# Designing a minibinder for Amylibacter thymidylate synthase

The target, annotated as thymidylate synthase from Amylibacter and possibly a single domain of it: MTIENKRFFRNQDILATTMDGEVVMMSVDDGTYFSLSSGVGALVWELLETPKSIGELVAAIQQDFEVTTKECESDVRDLLKSLQKQKLVEQEA

The starting 94-residue minibinder: MSEEEREARRARLKAIQREMAAQYRAGTPKPSSDYDPEEIVELGLEAYSQAKFLGSEEDPAKFVRKLIRGILRPFLPEEMLEEVEAMARELLNQ

Here is the predicted structure of the unmutated complex.
Amino acid sequence: MTIENKRFFRNQDILATTMDGEVVMMSVDDGTYFSLSSGVGALVWELLETPKSIGELVAAIQQDFEVTTKECESDVRDLLKSLQKQKLVEQEA
Amino acid sequence: MSEEEREARRARLKAIQREMAAQYRAGTPKPSSDYDPEEIVELGLEAYSQAKFLGSEEDPAKFVRKLIRGILRPFLPEEMLEEVEAMARELLNQ
């Protein structure tokens, strides 16, 4: 029922390549390019290779990083909002 | 280079990018010898100038290298890829 259970997934019309934890993306619809070179941001993009909820993203990030759950969740939510605004990711209906 | 020549070059690069996007949409990216290695590096720099940065701004050389290797690669003959990467290192290190 709540939005926190729904998963986010990559838009299929976005091509991406990751090197050294940094992502370059292109929309095949209009050829717009994007860059995501924050360490947490690149990891989130990598994790979204399969659909993930915010809770799943936070848990996965915390396996590799010493961050508080509150700080991590806030950063993940802000990032997903930015990615949704650019139509790079979508949320399940 | 005159302003007129610069504008024509930008128009050429935009046409290349649009063709590449169209081939990706159709699922048919193919290598082409019609591209000049210097044009591919310039395409990468133009892409950098137009890109939307969703985190920290990235170094142009790192961005261009990733774009060439990850997104543009299907359009480049194997021998051209090596030449393009060498040119990118020289141009971006100056």

The site centers on target strands carrying Leu15, Met19, Val24, Met26 and Tyr33, with acidic Glu22 and helical Gln86 nearby. Binder helices 1 to 3 face it, and a binder loop pairs with the backbone of target Tyr33 and Ser35. All structures and binding changes here are computed, not measured in a laboratory.

Each candidate adds substitutions to the current lead, initially the starting design.

## Candidate 1

In binder helix 3, Lys62 grazes target Glu22, and Phe63 rests on target Val24 and Ser35. Is Lys62Arg + Phe63Leu expected to enhance or reduce affinity?

Result: It is expected to reduce affinity sharply, and no reliable bound arrangement emerges. Arginine keeps the charge, so losing the ring's packing is the likelier cause, though neither change is isolated.

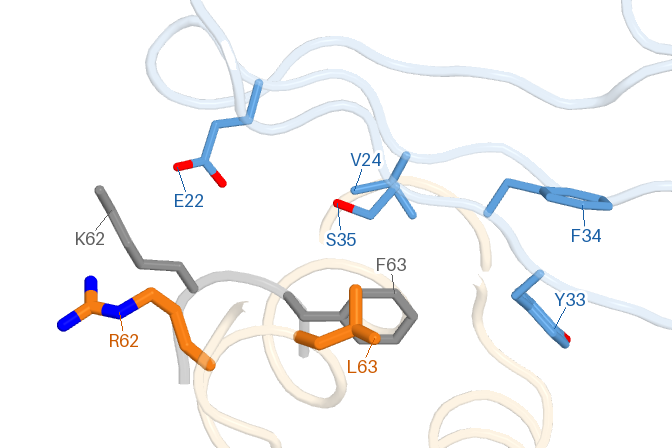
Phe63Leu and Lys62Arg near target Glu22, Val24 and Ser35, with old side chains gray, new ones orange and target residues blue. Dashes in these pictures mark polar contacts in a single prediction; the description keeps to bonds found in a majority of the models.

## Candidate 2

Binder Ala21 skims target Val28 and Gly31, Ala47 touches target Tyr33, Arg65 pairs with target Asp20, and Ile71 covers target Val24, Met25 and Met26. Does Ala21Leu + Ala47Ser + Arg65Tyr + Ile71Val gain or lose affinity?

Result: It loses predicted affinity. Leu21 and Tyr65 find new packing, but the salt bridge to target Asp20 goes and the shorter Val71 keeps only target Met26. These losses may outweigh the gains.

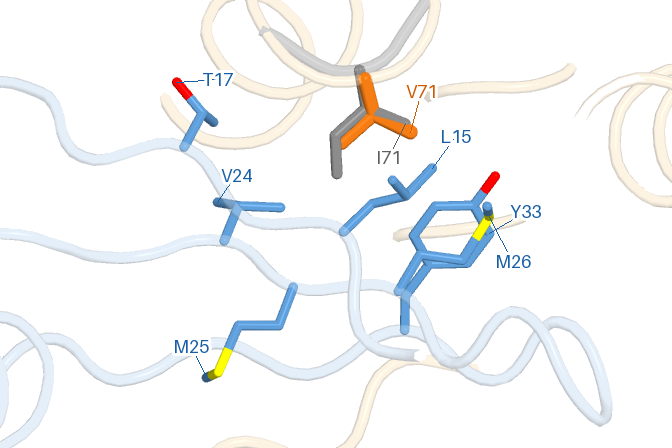
Ile71Val beside target Val24, Met25 and Met26.

## Candidate 3

Binder Lys52 and Leu54 form backbone hydrogen bonds with the target strand and flank its Phe34. Phe63 and Lys66 share target Val24, and Lys66 pairs with target Glu22. Would Lys52Gln + Leu54Val + Phe63Met + Lys66Tyr make the binder better?

Result: Probably not; it looks far worse, with no dependable docking. Reshaping the paired loop and helix 3 together may disturb too much packing.

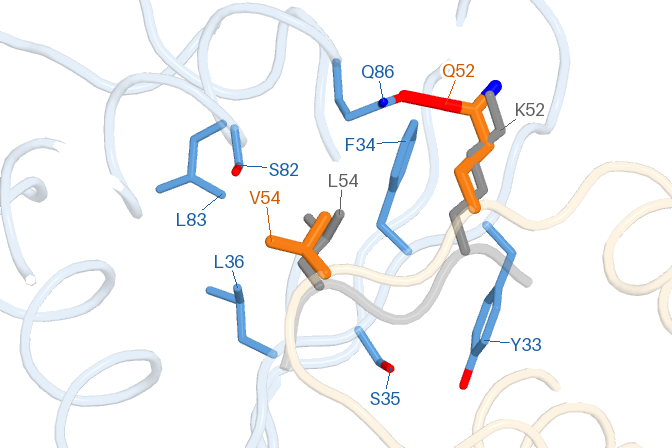
Lys52Gln and Leu54Val near target Phe34, Ser35 and Gln86.

## Candidate 4

Binder Phe53 meets target Ser35, Ser56 hydrogen-bonds to target Ser37, Leu67 lies against target Tyr33, and Gly70 brushes target Thr17. Is Phe53Tyr + Ser56Ala + Leu67Ile + Gly70Ile an improvement on the current lead?

Result: No, it is a large predicted step backward, and its placement is uncertain. Isoleucine may need more room than Gly70 leaves.

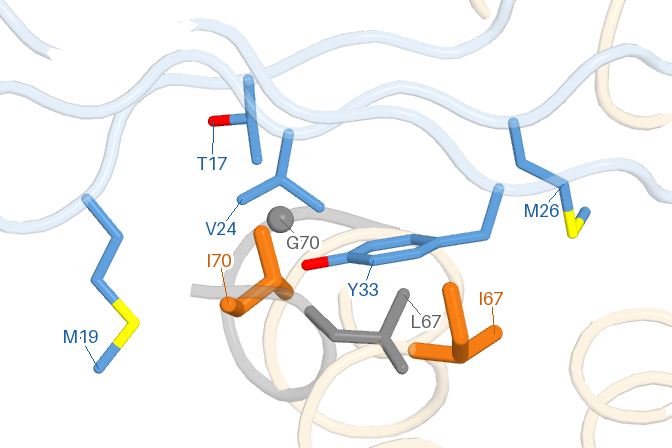
Leu67Ile and Gly70Ile near target Thr17, Val24 and Tyr33.

## Candidate 5

Binder Tyr24, in helix 1, covers target Leu15, Met26 and Val28, while Ala47, in helix 2, touches target Tyr33. Would Tyr24Asp + Ala47Val be preferred for engaging the target?

Result: No, the current lead is predicted to bind far better, and the variant has no convincing fit. Aspartate plausibly suits this oily patch poorly, and valine may add crowding.

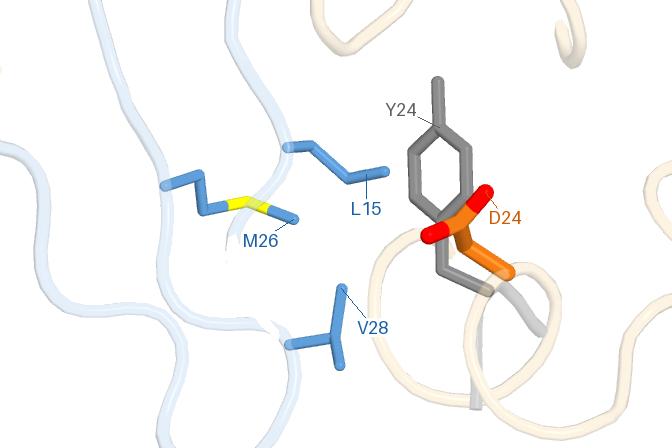
Tyr24Asp, laid onto the earlier design's pose, with target Leu15, Met26 and Val28.

## Candidate 6

Binder Lys52 hydrogen-bonds to target Gln86, and Ser56 to target Ser37. Leu67 contacts target Tyr33, and Ile71 spans target Val24 to Met26. With Lys52Tyr + Ser56Met + Leu67Trp + Ile71Gln, is binding tightened or loosened?

Result: Greatly loosened, by the look of the prediction, which settles on no clear complex. Tryptophan may be too bulky, and glutamine too polar for its nonpolar neighbors.

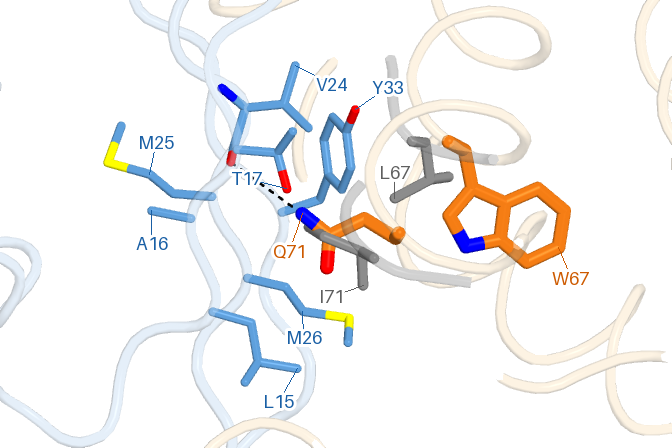
Ile71Gln and Leu67Trp near target Val24, Met26 and Tyr33.

## Candidate 7

Binder Ala21 lies near target Val28, and Ala51 against target Tyr33. Lys66 contacts target Met19, Glu22 and Val24, the last shared with Ile71. Is Ala21Asp + Ala51Met + Lys66Phe + Ile71Tyr expected to enhance or reduce affinity?

Result: A steep reduction is expected, without a trustworthy bound structure. Two new rings on helix 3 could hold it away from the strands.

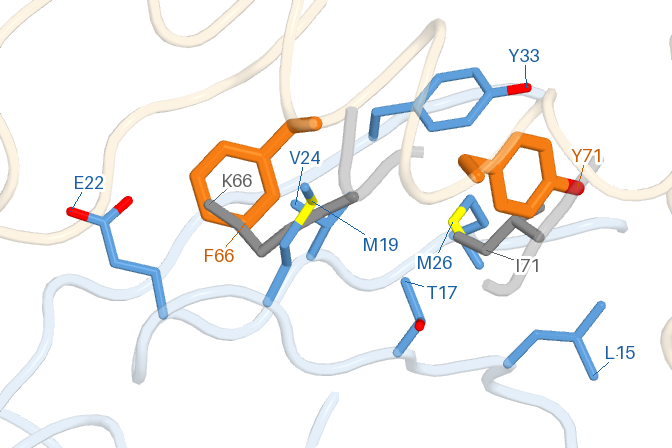
Lys66Phe and Ile71Tyr facing target Met19, Glu22, Val24 and Met26.

## Candidate 8

Binder Arg25 hydrogen-bonds to the backbone of target Val28 and Asp29. Ala47 and Ala51 flank target Tyr33, and Lys62 grazes target Glu22. Does Arg25Lys + Ala47Gly + Ala51Asp + Lys62Met gain or lose affinity?

Result: It loses much of its predicted affinity, and its position is unresolved. Removing a methyl group and adding a charge beside target Tyr33 may spoil the packing there.

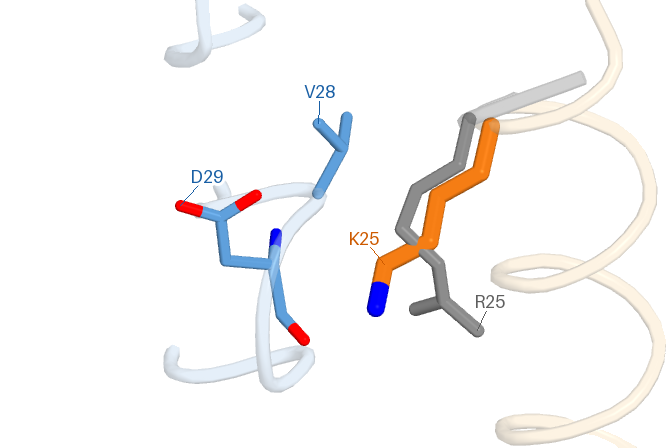
Arg25Lys, laid onto the earlier design's pose, with target Val28 and Asp29.

## Candidate 9

Binder Tyr24 covers target Leu15, Met26 and Val28, Ala47 touches target Tyr33, Lys52 reaches target Phe34 and Gln86, and Gly70 skims target Thr17. Would Tyr24Ala + Ala47Ser + Lys52Glu + Gly70Asn make the binder better?

Result: Probably not; it looks much worse and cannot be placed reliably. Removing the ring at 24 and reversing the charge at 52 are both plausible causes.

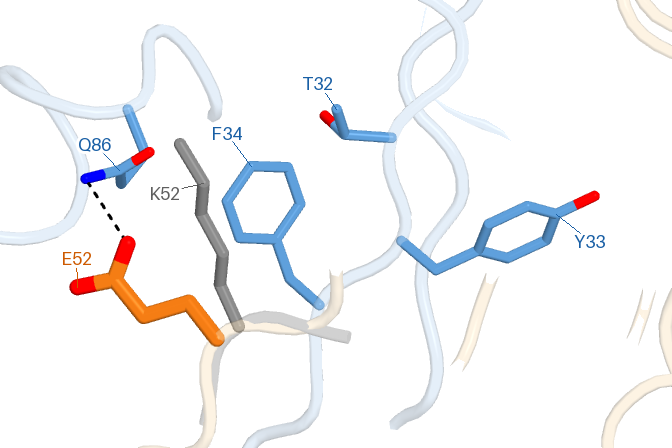
Lys52Glu near target Thr32, Tyr33, Phe34 and Gln86.

## Candidate 10

Binder Lys62 only grazes target Glu22. One turn along, Lys66 forms a salt bridge with it and lies across target Met19 and Val24. Is Lys62Arg + Lys66Ile an improvement on the current lead?

Result: Yes, it is a predicted improvement and becomes the current lead. Arg62 takes over the salt bridge, while Ile66 keeps the packing. The likely benefit is a division of labor, with charge facing the acid and hydrocarbon covering the nonpolar residues. It also strengthens the suspicion against Phe63Leu in candidate 1.

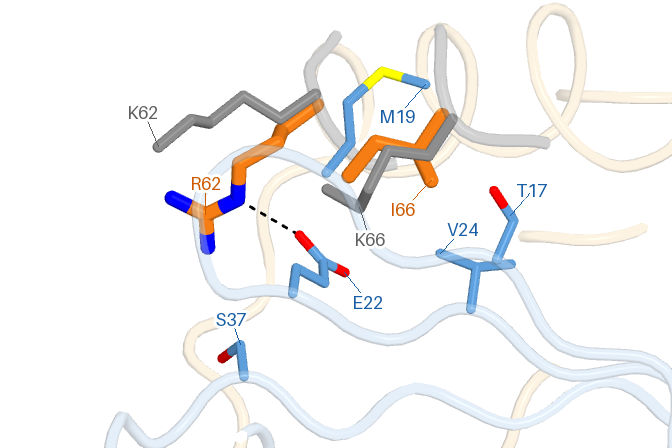
Lys66Ile and Lys62Arg near target Met19, Glu22 and Val24.

## Candidate 11

Binder Tyr24 now rests on target Leu15 and Met26, Ala51 touches target Tyr33, Ser56 grazes target Ser37, and Ile71 contacts target Thr17, Val24 and Met26. Would Tyr24Phe + Ala51Val + Ser56Gly + Ile71Leu be preferred for engaging the target?

Result: Yes, it is predicted to bind better, and all four substitutions carry forward. Phe24 covers target Asp13 to Leu15 and Val28, Val51 adds target Phe34, and Leu71 spans target Leu15 to Thr17, Val24 and Tyr33. Next to Gly56, binder Gly55 gains a backbone bond with target Ser37. Broader packing and longer backbone pairing may both contribute.

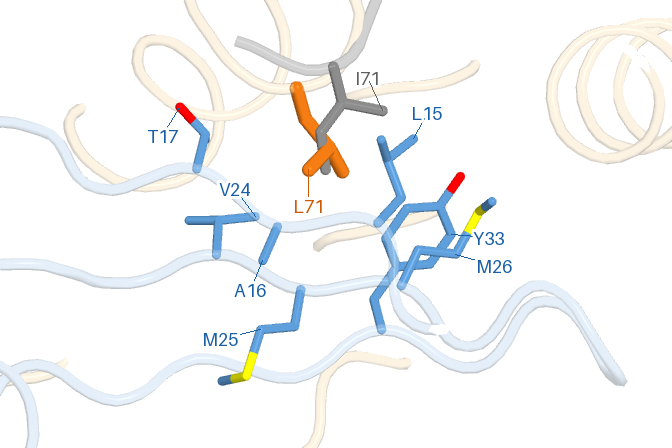
Ile71Leu among target Leu15, Ala16, Thr17, Val24 and Tyr33.

## Candidate 12

In the binder loop, Gly55 pairs with the backbone of target Ser37 and Ser38, while Glu58 has no lasting contact. With Gly55Ala + Glu58Met, is binding tightened or loosened?

Result: Seemingly neither in the prediction, so the current lead stays. Ala55 adds packing on target Leu36, and Met58 on target Glu22 and Val24. Binder Phe53 and Phe63 lose their packing on target Ser35, perhaps offsetting this.

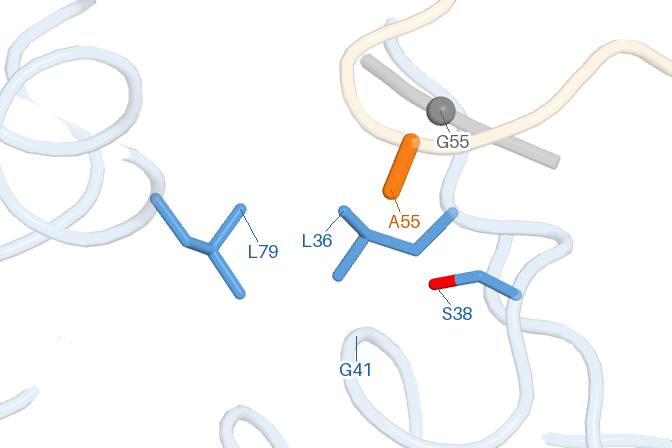
Gly55Ala near target Leu36, Ser38, Gly41 and Leu79.

## Candidate 13

Binder Ala21 and Phe24 share target Val28, Leu67 contacts target Val24 and Tyr33, and Arg69 lies on target Met19. Is Ala21Pro + Phe24Trp + Leu67Lys + Arg69His expected to enhance or reduce affinity?

Result: A large reduction is expected, with no credible docking. Proline may distort helix 1, and lysine would put charge into nonpolar packing.

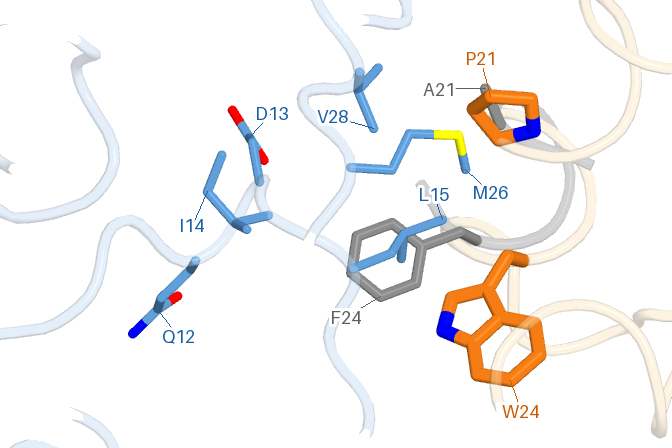
Phe24Trp and Ala21Pro near target Leu15, Met26 and Val28.

## Candidate 14

Binder Glu39 and Glu58 make no steady target contact, Gly55 pairs with target Ser37 and Ser38, and Phe75 rests on target Leu15. Does Glu39Asp + Gly55Ala + Glu58Met + Phe75Tyr gain or lose affinity?

Result: It gains predicted affinity and becomes the current lead. Ala55 and Met58 pack as in candidate 12, and binder Leu54 picks up target Gln86. The difference from that candidate is Glu39Asp + Phe75Tyr, yet Asp39 stays off the target and Tyr75 only brushes its Leu15. Their contacts do not explain the gain.

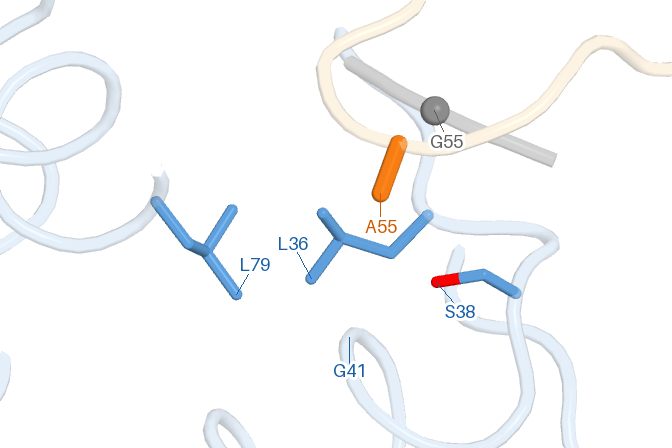
Gly55Ala with target Leu36, Ser38, Gly41 and Leu79.

## Candidate 15

Binder Ala47 touches target Tyr33, Lys52 reaches target Phe34 and Gln86, Phe53 skims target Ser35, and Arg69 lies on target Met19. Would Ala47Leu + Lys52Arg + Phe53Leu + Arg69Lys make the binder better?

Result: Probably not; it looks far worse. Arg52 preserves lysine's contacts, but Lys69 scarcely reaches target Met19, and binder Gln17 loses target Tyr33. The larger Leu47 may be displacing Gln17 from that ring.

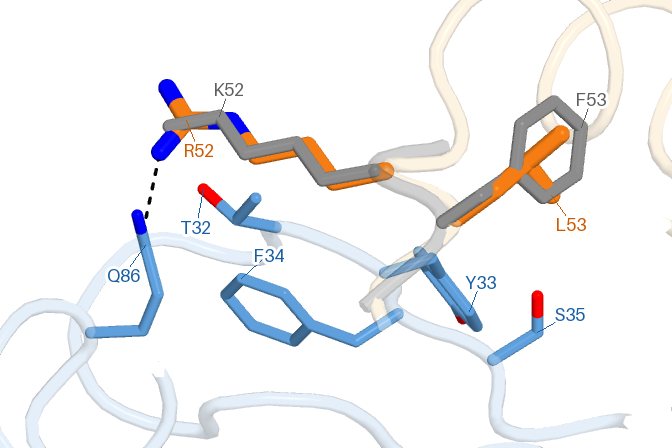
Lys52Arg and Phe53Leu near target Phe34, Ser35 and Gln86.

## Candidate 16

Binder Ser49 and Met80 have no steady target contact, Phe53 skims target Ser35, and Ala55 engages target Leu36 to Ser38. Is Ser49Arg + Phe53Asn + Ala55Gly + Met80Ile an improvement on the current lead?

Result: No, it is a major predicted step backward. None of the new residues holds the target, and binder Lys52 and Leu54 lose target Gln86. Earlier leads tolerated Gly55, so another change, perhaps losing the Phe53 ring, may unsettle the loop.

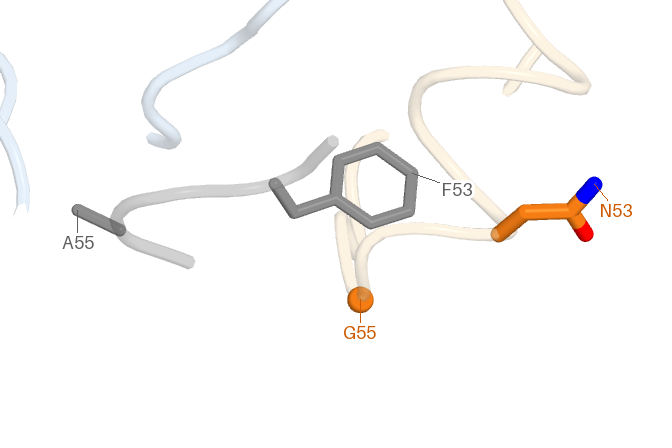
Ala55Gly and Phe53Asn, with the old binder laid onto the new pose and no target residue close enough to draw.

## Candidate 17

Binder Gln17 contacts target Met26 and hydrogen-bonds to target Tyr33, while Phe63 covers target Val24 and Tyr33. Would Gln17Arg + Phe63Ala be preferred for engaging the target?

Result: No, the current lead is predicted to bind much better. Arg17 trades target Tyr33 for Val28 and Gly31, Ala63 hardly reaches target Val24, and binder Phe24 loses most of its packing. The new contacts apparently cannot compensate.

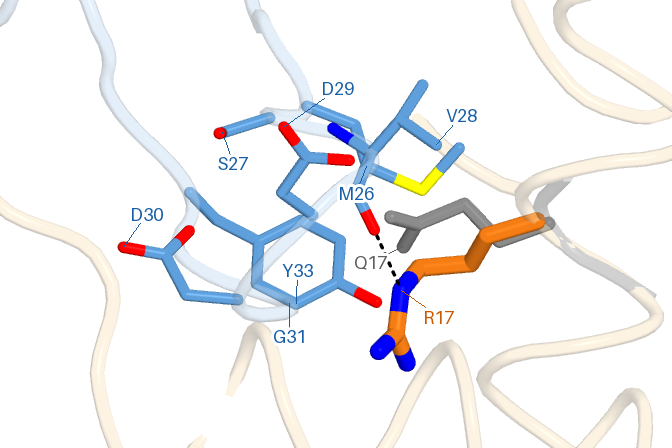
Gln17Arg, with the old binder laid onto the new pose, near target Met26, Val28, Gly31 and Tyr33.

## Candidate 18

Binder Gln17 and Leu71 both contact target Tyr33, Gly56 skims target Ser37 and Ser38, and Arg62 pairs with target Glu22. With Gln17Ile + Gly56Ser + Arg62Lys + Leu71Phe, is binding tightened or loosened?

Result: Much loosened, by the look of the model. Lys62 keeps the salt bridge, but Ile17 cannot make glutamine's hydrogen bond, and Phe71 exchanges target Tyr33 for Met25 and Met26. A weaker hold on that tyrosine may be responsible.

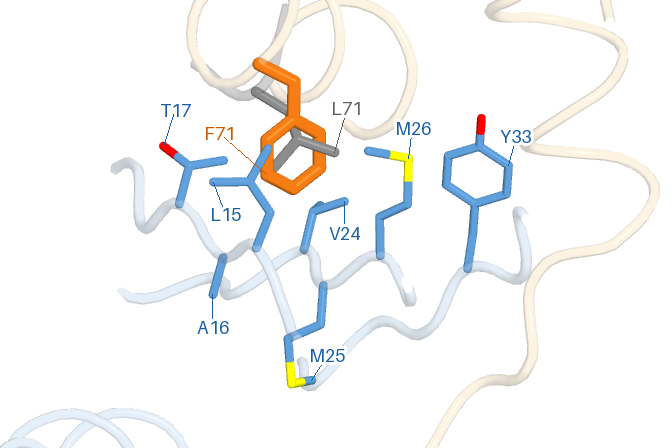
Leu71Phe among target Leu15, Val24, Met25, Met26 and Tyr33.

## Candidate 19

Binder Phe53 skims target Ser35, and Ile66 covers target Met19 and Val24. Is Phe53Tyr + Ile66Leu expected to enhance or reduce affinity?

Result: It is expected to reduce affinity. Leu66 keeps that packing and adds target Glu22, while Tyr53 still only skims. However, the binder loop loses contact with target Gln86 and packing on target Leu36, suggesting an unfavorable shift.

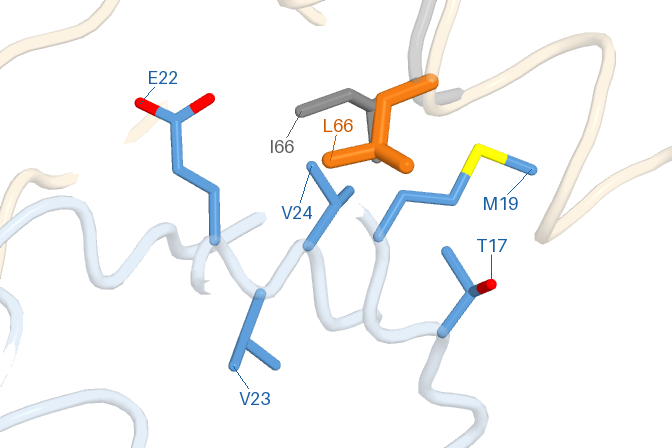
Ile66Leu near target Met19, Glu22 and Val24.

## The final design

Candidate 14 is the best overall, with a confidently modelled interface and far better predicted binding than the start. It carries Tyr24Phe + Glu39Asp + Ala51Val + Gly55Ala + Ser56Gly + Glu58Met + Lys62Arg + Lys66Ile + Ile71Leu + Phe75Tyr.

Its sequence: MSEEEREARRARLKAIQREMAAQFRAGTPKPSSDYDPEDIVELGLEAYSQVKFLAGEMDPARFVRILIRGLLRPYLPEEMLEEVEAMARELLNQ

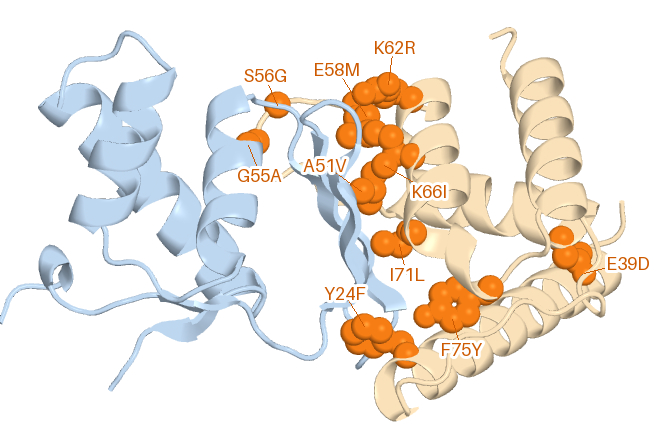
The whole final complex, target pale blue and binder pale orange, with side chains that differ from the start as orange spheres.

## What this target wants

Substitutions always came in groups, so preferences at single positions are inferences.

The predictions favor a close fit around target Tyr33 and Val24: small Ala47 and Val51, aromatic Phe63, aliphatic Leu67 and Leu71, and hydrogen-bonding Gln17 on the binder. They favor binder Phe24 over target Leu15 and Val28, Ile66 over target Met19, and Arg62 opposite target Glu22.

They also favor a binder loop that pairs with the target backbone from Tyr33 to Ser38, with Lys52 and Leu54 reaching target Phe34 and Gln86, and Phe53 retained despite its slight contact.

In the binder, they argue against charge at 24, 51 or 67, rings at 66 or 71, shrinking Phe63 and enlarging Ala47. Added contacts appear to help little when they cost the hold on target Tyr33 or the fit of the loop.